User: The target is a nucleotidyltransferase domain-containing protein from Actinomadura craniellae.

Target sequence: MKKSERSFPVEHRRMIEAEFTAMVPEIFGDRLGFAFVFGGFGKGYGGWNHDIDMFVAVDLLPTDDGARFISWYFDLHRRLGLPPDHDYPGELVALDDLDRRLALLESRRIRGVIETQYEYEAILWADALIERKLGVVRGPAITQDGFEHVLERAARLGARWRTEIRAIRSESPEELDRLDLRRLFKGHVRYLKGPGI

Starting minibinder: ESEAERRLIRRLQRYAERRLLNSFGEVSDEVVRELYERVEEEVRRMVEEYREKPPDLEELWVRIFRLTERFIRELRRRRA

This is the structural model for those sequences.
């Protein structure tokens, strides 16, 4: 029987959560802001054909421990028999840049956001912040109130964009075809890969 | 160099660019071209180091991650 035909073991899901919540604070120490698993494993349907979507926010980038994180990401996938995403081996972000990205999205309407790769990446970050999560940890680089504020900003942005989408659907439904709305709201998150070079 | 090597270089250039944008938000096209050149040089250097067998993809991705971190530190020094 092929591995993909077997149910995903509870032990593997427990290992993902346990290792993530132990290793991310171990790797980053006092530089850790917050971290979580999102995507299929965050939402609860992850299995043998899924990578582990990791979001890790740290005080500053670059950081000396970033390479250790990337190496551990690949090692975890290998040990669990899961396919890693080589193009996106985790999201490792700086808190200041996260703030800048959220501010950019807050300053724009949904019609203007999808025009650049930078805007697509900001949308992916906001979407990850809104999604159901696994293994949520907060570290010393952000206060509990600060972390809650980040999540509230993302939720407010999502609510505003849902309102804008409804208006576009009513007034100009063909414009919706240019917007990849599945990545914004319904648990159907896909990473938007940029245009090929 | 082979077509497969060129495709690998382009994938790593896009990866490095994404890491750069995660740190700076927006950067000039000139800065991106500079990063692309360094990624290409590093890939060619690693290929030379592994003359008898292809390099491990995990090792290559970690190398490009480190290269990008150094590039970001250089840019911050230029701005200071």
């Amino acid at each position: 029987m092929k591995k993909s035909e077997r149910s995903f073991p509870v032990e593997h899901r427990r290992m993902i959560e346990a290792e993530f919540t132990a290793m991310v604070p171990e790797i980053f120490g006092d530089r850790l802001g917050f971290a979580f698993v999102f995507g299929g494993f965050g939402k609860g349907y992850g299995g043998w054909n899924h990578d582990i979507d990791m979001f890790v926010a740290v005080d500053l980038l670059p950081t000396d421990d970033g390479a250790r994180f990337i190496s551990w990401y690949f090692d975890l996938h290998r040990r669990l028999g899961l396919p890693p995403d080589h193009d996106y081996p985790g999201e490792l972000v700086a808190l200041d840049d996260l703030d800048r990205r959220l501010a950019l999205l807050e300053s724009r309407r949904i019609r203007g956001v999808i025009e650049t790769q930078y805007e697509y990446e900001a949308i992916l970050w906001a979407d990850a912040l809104i999604e159901r999560k696994l293994g949520v940890v907060r570290g010393p680089a952000i206060t509990q109130d600060g972390f809650e504020h980040v999540l509230e900003r993302a939720a407010r942005l999502g609510a505003r964009w849902r309102t804008e989408i409804r208006a576009i659907r009513s007034e100009s439904p063909e414009e919706l075809d240019r917007l990849d709305l599945r990545r914004l709201f319904k648990g159907h998150v896909r990473y938007l890969k940029g245009p090929g070079i | 160099e082979s077509e497969a090597e060129r495709r690998l270089i382009r994938r790593l250039q896009r990866y490095a660019e994404r890491r750069l944008l995660n740190s700076f938000g927006e950067v000039s096209d000139e800065v991106v071209r500079e990063l692309y050149e360094r990624v290409e040089e590093e890939v060619r250097r690693m290929v030379e180091e592994y003359r008898e067998k292809p390099p491990d993809l995990e090792e290559l991705w970690v190398r490009i991650f480190r290269l990008t971190e150094r590039f970001i530190r250089e840019l911050r020094r230029r701005r200071a």

Reply: All structures and binding effects here are computed predictions, not experimental measurements.

User: The first candidate makes the binder swaps Asp29Arg, Glu52Gly, Phe65Tyr and Arg66Lys. Phe65 lies against target Gly66, Ala67, Ile70 and Leu92, Arg66 meets target Ala67, and the other two have no lasting contact. What happens?

Reply: The set is computed to be unfavorable, so the starting design remains the template, the running best. Tyr65 trades target Leu92 for Leu61 and Thr63, and Lys66 adds target Thr63. A hydroxyl may suit this largely nonpolar patch poorly, though no swap is isolated.

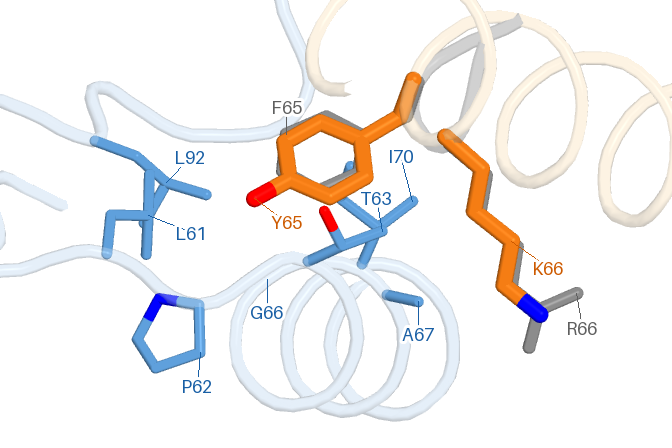
Phe65Tyr and Arg66Lys near target Thr63, Ala67, Ile70 and Leu92, with old side chains gray, new ones orange and target residues blue. Each close-up shows one of several predicted models, with close polar atoms joined by dashes; the text follows the consensus of the predictions, so the two can differ.

User: What about Arg11Gln, Ser23Arg, Glu26Ser and Arg66Phe? Arg11 forms a salt bridge with target Asp87, Ser23 grazes target Leu61, Asp97 and Arg100, Glu26 has no steady partner, and Arg66 meets target Ala67.

Reply: They are predicted to be very harmful. The binder has no reliable placement, so its new contacts are unknown. Losing the salt bridge could contribute, as could putting an arginine near target Arg100.

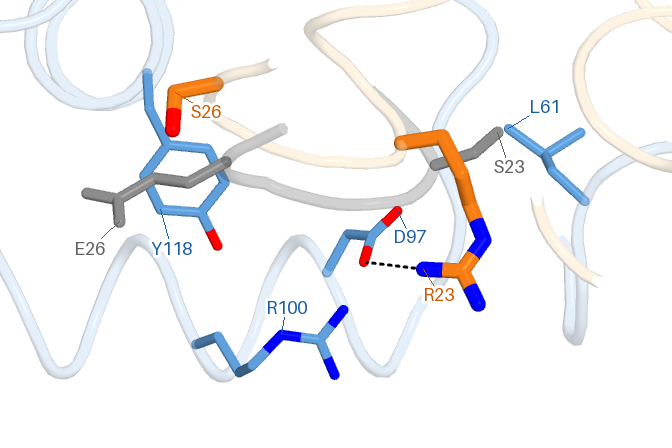
Ser23Arg and Glu26Ser with target Leu61, Asp97, Arg100 and Tyr118.

User: And Arg19Ala with Glu69Met? Arg19 hydrogen-bonds to the backbone of target Leu92, and Glu69 rests on target Pro62.

Reply: The modelled interface deteriorates sharply. Ala19 only brushes target Leu61, while Met69 touches target Pro62 and Thr63. The lost hydrogen bond may matter in this setting, but the two swaps cannot be separated.

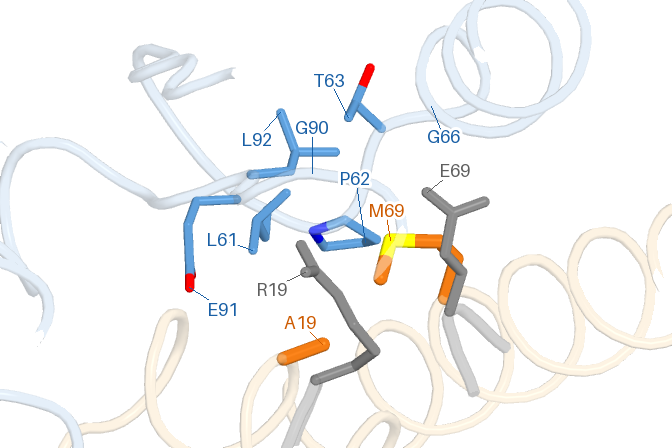
Glu69Met and Arg19Ala with target Leu61, Pro62, Thr63 and Leu92.

User: Next come Arg11Lys, Arg14Ala, Ile72Ser and Arg73Lys. Arg11 pairs with target Asp87, and Arg14 has no steady contact. Ile72 and Arg73 flank target Pro62, with Arg73 also bridging to target Asp64.

Reply: This candidate is computed to be strongly unfavorable. Lys11 keeps its salt bridge, but Ser72 loses contact and Lys73 merely skims target Thr63. Uncovering the proline's nonpolar ring and releasing target Asp64 are plausible costs.

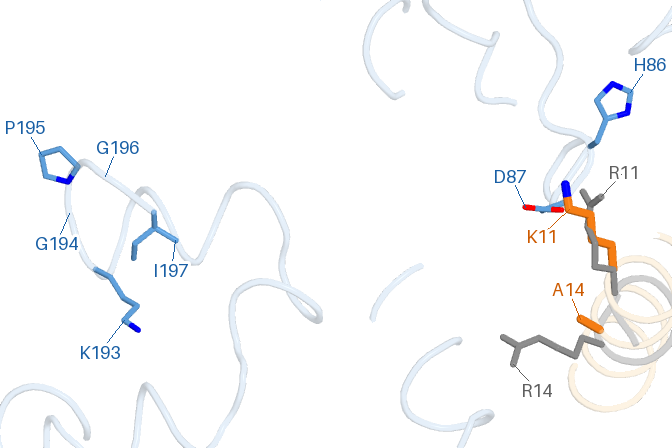
Arg11Lys and Arg14Ala with target His86 and Asp87.

User: How do Tyr15Phe, Leu21Asp, Asn22Met and Phe65Trp fare? Tyr15 touches target Pro89. The Leu21 backbone and Asn22 hydrogen-bond to target Arg101, Asn22 also meets target Trp125, and Phe65 covers the patch around target Ile70.

Reply: The predicted harm is large, and no dependable binding arrangement emerges. Methionine cannot reproduce asparagine's hydrogen bonding, and tryptophan may be too bulky, but either explanation is tentative.

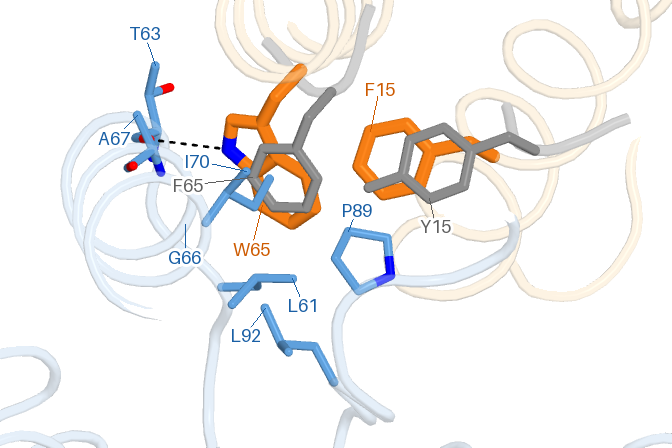
Phe65Trp and Tyr15Phe with target Ala67, Ile70, Pro89 and Leu92.

User: What of Arg44Lys with Glu69Met? Arg44, on the binder's second helix, has no steady target contact, and Glu69 rests on target Pro62.

Reply: The modelled interface improves, and this becomes the template. Met69 lies against target Leu61 and Thr63, Lys44 stays unengaged, and binder Arg66 leaves target Ala67. Methionine plausibly suits this partly nonpolar loop better than a charged glutamate. It also appeared in the poor Arg19Ala candidate, however, so its benefit may depend on the accompanying swap.

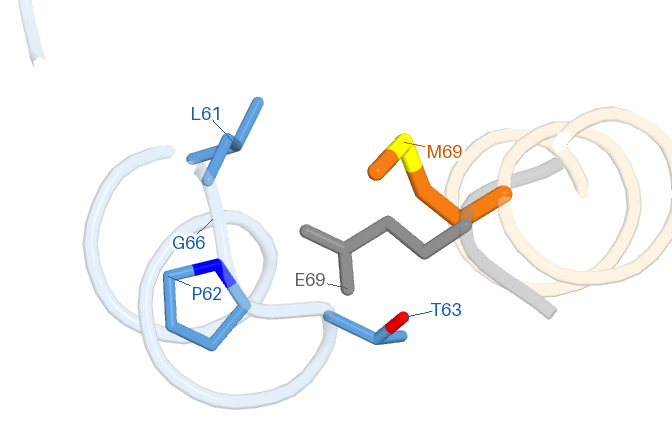
Glu69Met with target Leu61, Pro62, Thr63 and Gly66.

User: Now consider Arg11Met, Arg18Lys, Arg19Glu and Phe65Tyr. Arg11 pairs with target Asp87. Arg18 bonds to that residue's backbone, leans on target Tyr88 and bridges to target Glu121. Arg19 bonds to target Leu92, and Phe65 spans target Leu61, Thr63, Gly66, Ala67 and Ile70.

Reply: Together they are computed to be highly unfavorable, and the binder shifts position. Met11 touches target Asp87 without a salt bridge, Lys18 bridges to target Glu91 instead, and Glu19 loses the backbone bond. Tyr65 gains one to target Thr63. Removing positive charge opposite an acidic surface probably contributes.

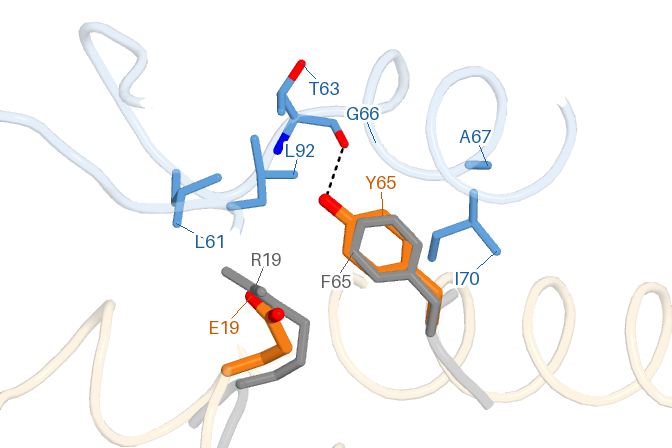
Phe65Tyr and Arg19Glu with target Leu61, Thr63, Ile70 and Leu92.

User: What does Ser23Ala do alone? The serine only grazes target Asp97 and Arg100.

Reply: It is predicted to be harmless, with no clear gain, so the template stays. Ala23 still skims target Arg100, and binder Arg66 regains target Ala67. The hydroxyl seems to contribute little.

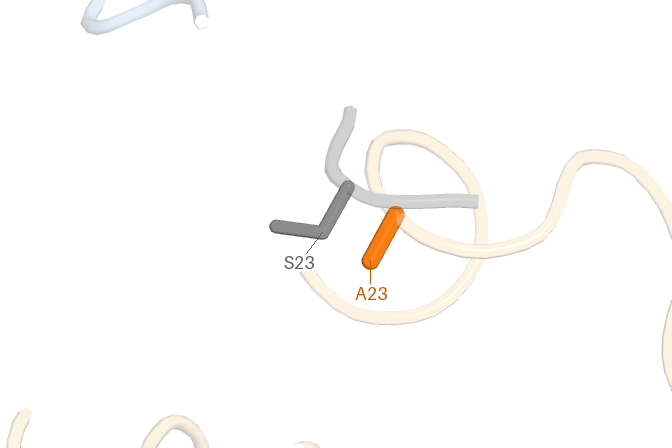
Ser23Ala, with no target residue close enough to be drawn.

User: And Glu58Asp with Phe65Pro? Glu58 lies against target Phe74 and forms a salt bridge with target Arg78, while Phe65 covers the patch from target Leu61 to Ile70.

Reply: The pair is computed to be severely unfavorable, leaving no trustworthy model of the complex. Proline removes the aromatic ring and probably disturbs the third helix, while the shorter aspartate may struggle to reach target Arg78.

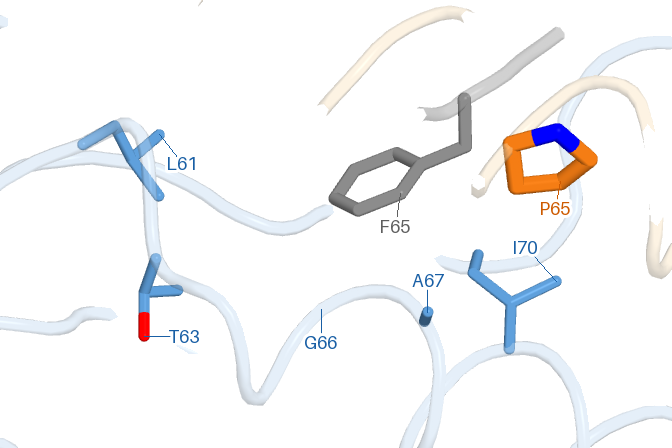
Phe65Pro with target Leu61, Thr63, Gly66, Ala67 and Ile70.

User: What about Tyr36Leu, at a second-helix position with no steady target contact?

Reply: The modelled interface is about as good as before, and the swap is not kept. Leu36 likewise has no partner, which probably explains the tolerance, although binder Arg11 picks up target His86.

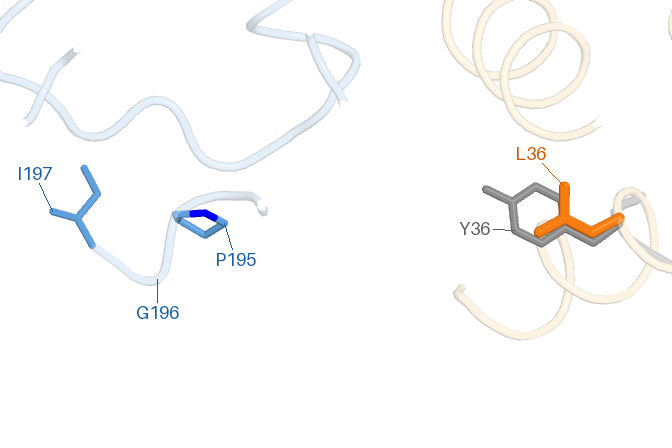
Tyr36Leu with target Pro195, Gly196 and Ile197.

User: Another candidate combines Ser23Ala, Val32Ile, Tyr36Asp and Val62Ile. Ser23 brushes target Asp97 and Arg100, Val32 and Tyr36 have no lasting contacts, and Val62 touches target Ile70.

Reply: The combination is predicted to be neutral, so the template is unchanged. Ile62 keeps target Ile70 and reaches Ser71, while the others remain marginal or unengaged. That extra reach apparently adds little.

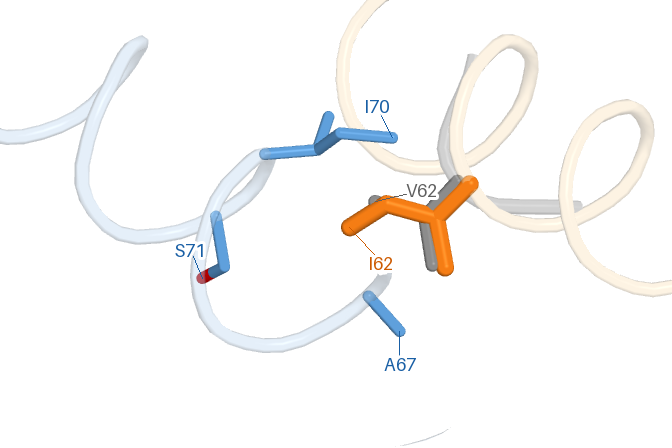
Val62Ile with target Ala67, Ile70 and Ser71.

User: How does Trp61Ile fare? The tryptophan sits against target Phe74, His86 and Asp87.

Reply: It is predicted to be helpful and joins the template. Ile61 keeps target Phe74 and His86 but releases Asp87. Binder Glu58 now touches and hydrogen-bonds to target His86, and binder Val62 reaches target Ala67. The smaller nonpolar side chain may let the helix settle more snugly.

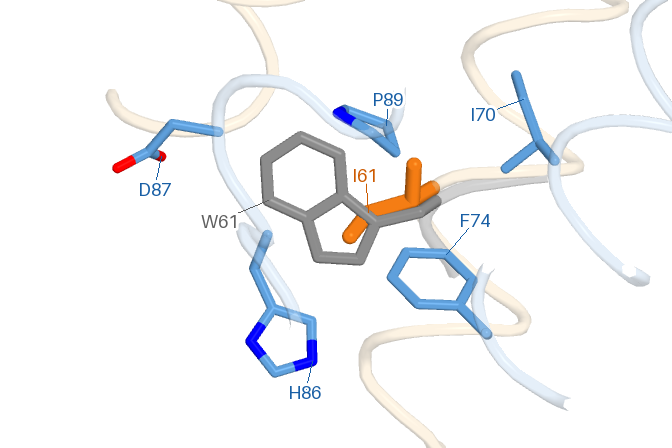
Trp61Ile with target Ile70, Phe74, His86 and Asp87.

User: And Val62Ile alone, now that the valine touches target Ala67 and Ile70?

Reply: The computed effect is negligible, and the valine stays. Ile62 trades target Ala67 for Ser71, and binder Glu58 loses its packing against target His86. The two branched side chains seem to serve about equally.

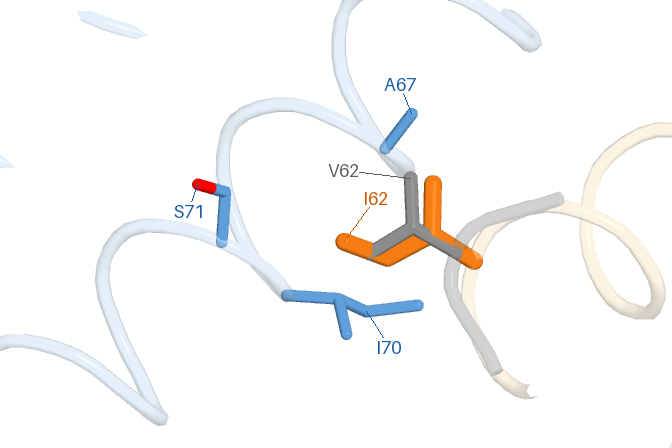
Val62Ile with target Ala67, Ile70 and Ser71.

User: What about Arg19Ala, Glu52Gly, Val62Ile and Thr68Ala together? Arg19 bonds to the backbone of target Leu92, Val62 meets target Ala67 and Ile70, and neither Glu52 nor Thr68 has a steady partner.

Reply: The set is computed to be favorable, and all four enter the template. Ala19, Gly52 and Ala68 make no steady contact, while Ile62 touches target Ile70 and Ser71. Binder Asn22 gains contact with target Val93, a backbone-to-backbone hydrogen bond with Ala94 and a hydrogen bond to Glu121. Binder Phe65 gives up target Leu61 and Thr63.

Removing the long arginine may let the first helix's end approach the target strand. Yet Arg19Ala accompanied a large setback earlier, so context seems to matter, and no single swap can take the credit.

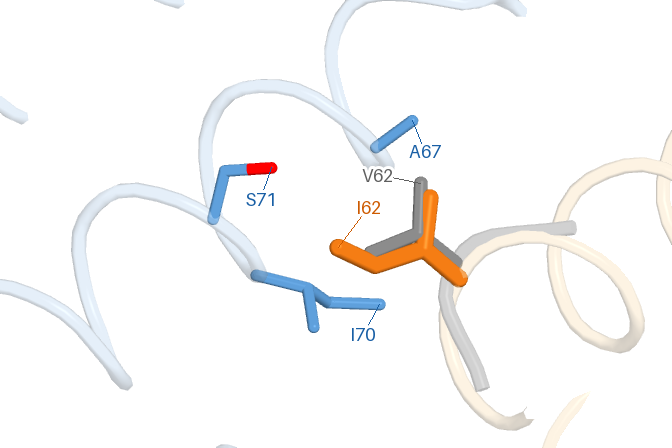
Val62Ile with target Ala67, Ile70 and Ser71.

User: Next are Arg18Ala, Leu57Phe, Ile72Pro and Arg73Lys. Arg18 engages target Asp87, Tyr88 and Glu121, Leu57 touches target His86, and Ile72 and Arg73 flank target Pro62.

Reply: The modelled interface deteriorates badly. Ala18 retains only target Tyr88, Phe57 still meets target His86, and Pro72 and Lys73 lose contact. Binder Asn22 also loses its bond to target Glu121, and binder Glu26 its salt bridge to target Arg100. Weakened polar anchoring and a proline within a helix are both likely costs.

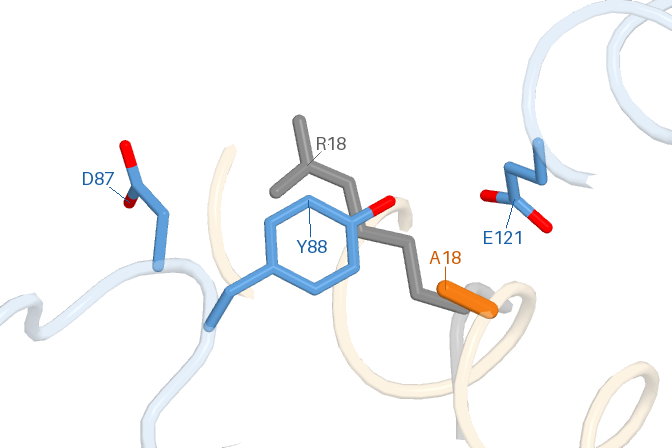
Arg18Ala with target Asp87, Tyr88 and Glu121.

User: What does Ile62Lys do? The isoleucine rests on target Ile70 and Ser71.

Reply: It is predicted to be harmful. Lys62 touches target Ala67 and Ile70 and hydrogen-bonds to Ser71, but binder Phe65 loses target Ala67, and binder Met69 and Ile72 leave target Pro62. A long, charged side chain seems to disturb the neighboring packing more than its new bond repays.

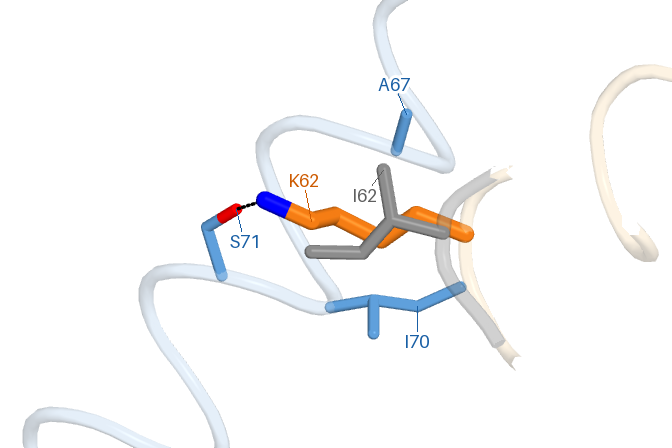
Ile62Lys with target Ala67, Ile70 and Ser71.

User: And Tyr15Ile, Arg18Lys, Ile62Trp and Arg76Gly? Tyr15 touches target Pro89, Arg18 engages target Asp87, Tyr88 and Glu121, Ile62 meets target Ile70 and Ser71, and Arg76 rests on target Pro62.

Reply: This set is computed to be deeply unfavorable, with no credible placement of the binder. Tryptophan may crowd the target helix, and lysine may not sustain arginine's bonding, but the cause is unresolved.

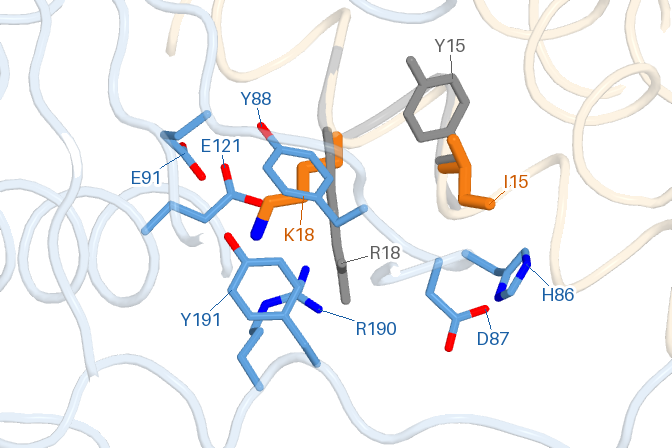
Arg18Lys and Tyr15Ile with target Asp87, Tyr88, Glu91 and Glu121.

User: Which design is best overall, and what does this target want?

Reply: The best carries Arg19Ala, Arg44Lys, Glu52Gly, Trp61Ile, Val62Ile, Thr68Ala and Glu69Met. It is predicted to be far more favorable than the start, with a confidently modelled interface.

Final sequence: ESEAERRLIRRLQRYAERALLNSFGEVSDEVVRELYERVEEEVKRMVEEYRGKPPDLEELIIRIFRLAMRFIRELRRRRA

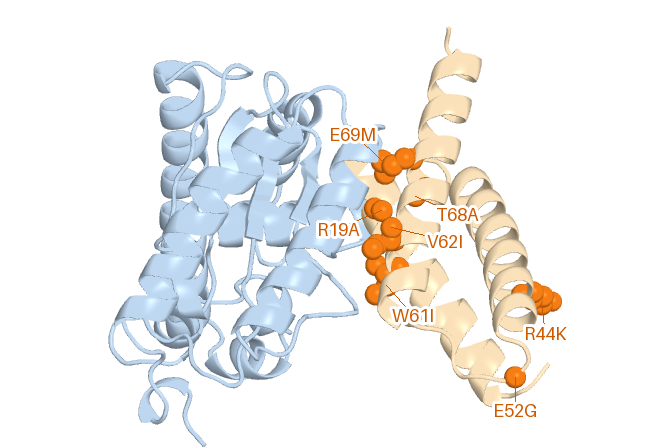
The whole final complex, with the target pale blue, the binder pale orange and side chains that differ from the start as orange spheres.

On the binder's first helix, the predictions favor polar anchors: Arg11 and Arg18 opposite target Asp87 and Glu121, and Asn22 hydrogen-bonding to target Tyr88, Ala94, Arg101, Glu121 and Trp125. Binder Tyr15 and Leu21 add packing against target Pro89 and Tyr118, respectively.

On the third helix, they favor well-fitted nonpolar side chains: isoleucine rather than tryptophan at 61 against target Phe74 and His86, valine or isoleucine at 62, Phe65 over target Ile70 and Leu92, and Met69 and Ile72 around target Pro62. Nearby, binder Glu58 and Arg66 pair with target Arg78 and Asp64. Binder position 36 tolerates change, and position 23 accepts alanine.

The predictions argue against lysine at binder position 62. Less certainly, because those swaps came in groups, they also argue against replacing Arg11, Arg18, Asn22 or Phe65, stripping the contacts around target Pro62, or putting proline into the third helix.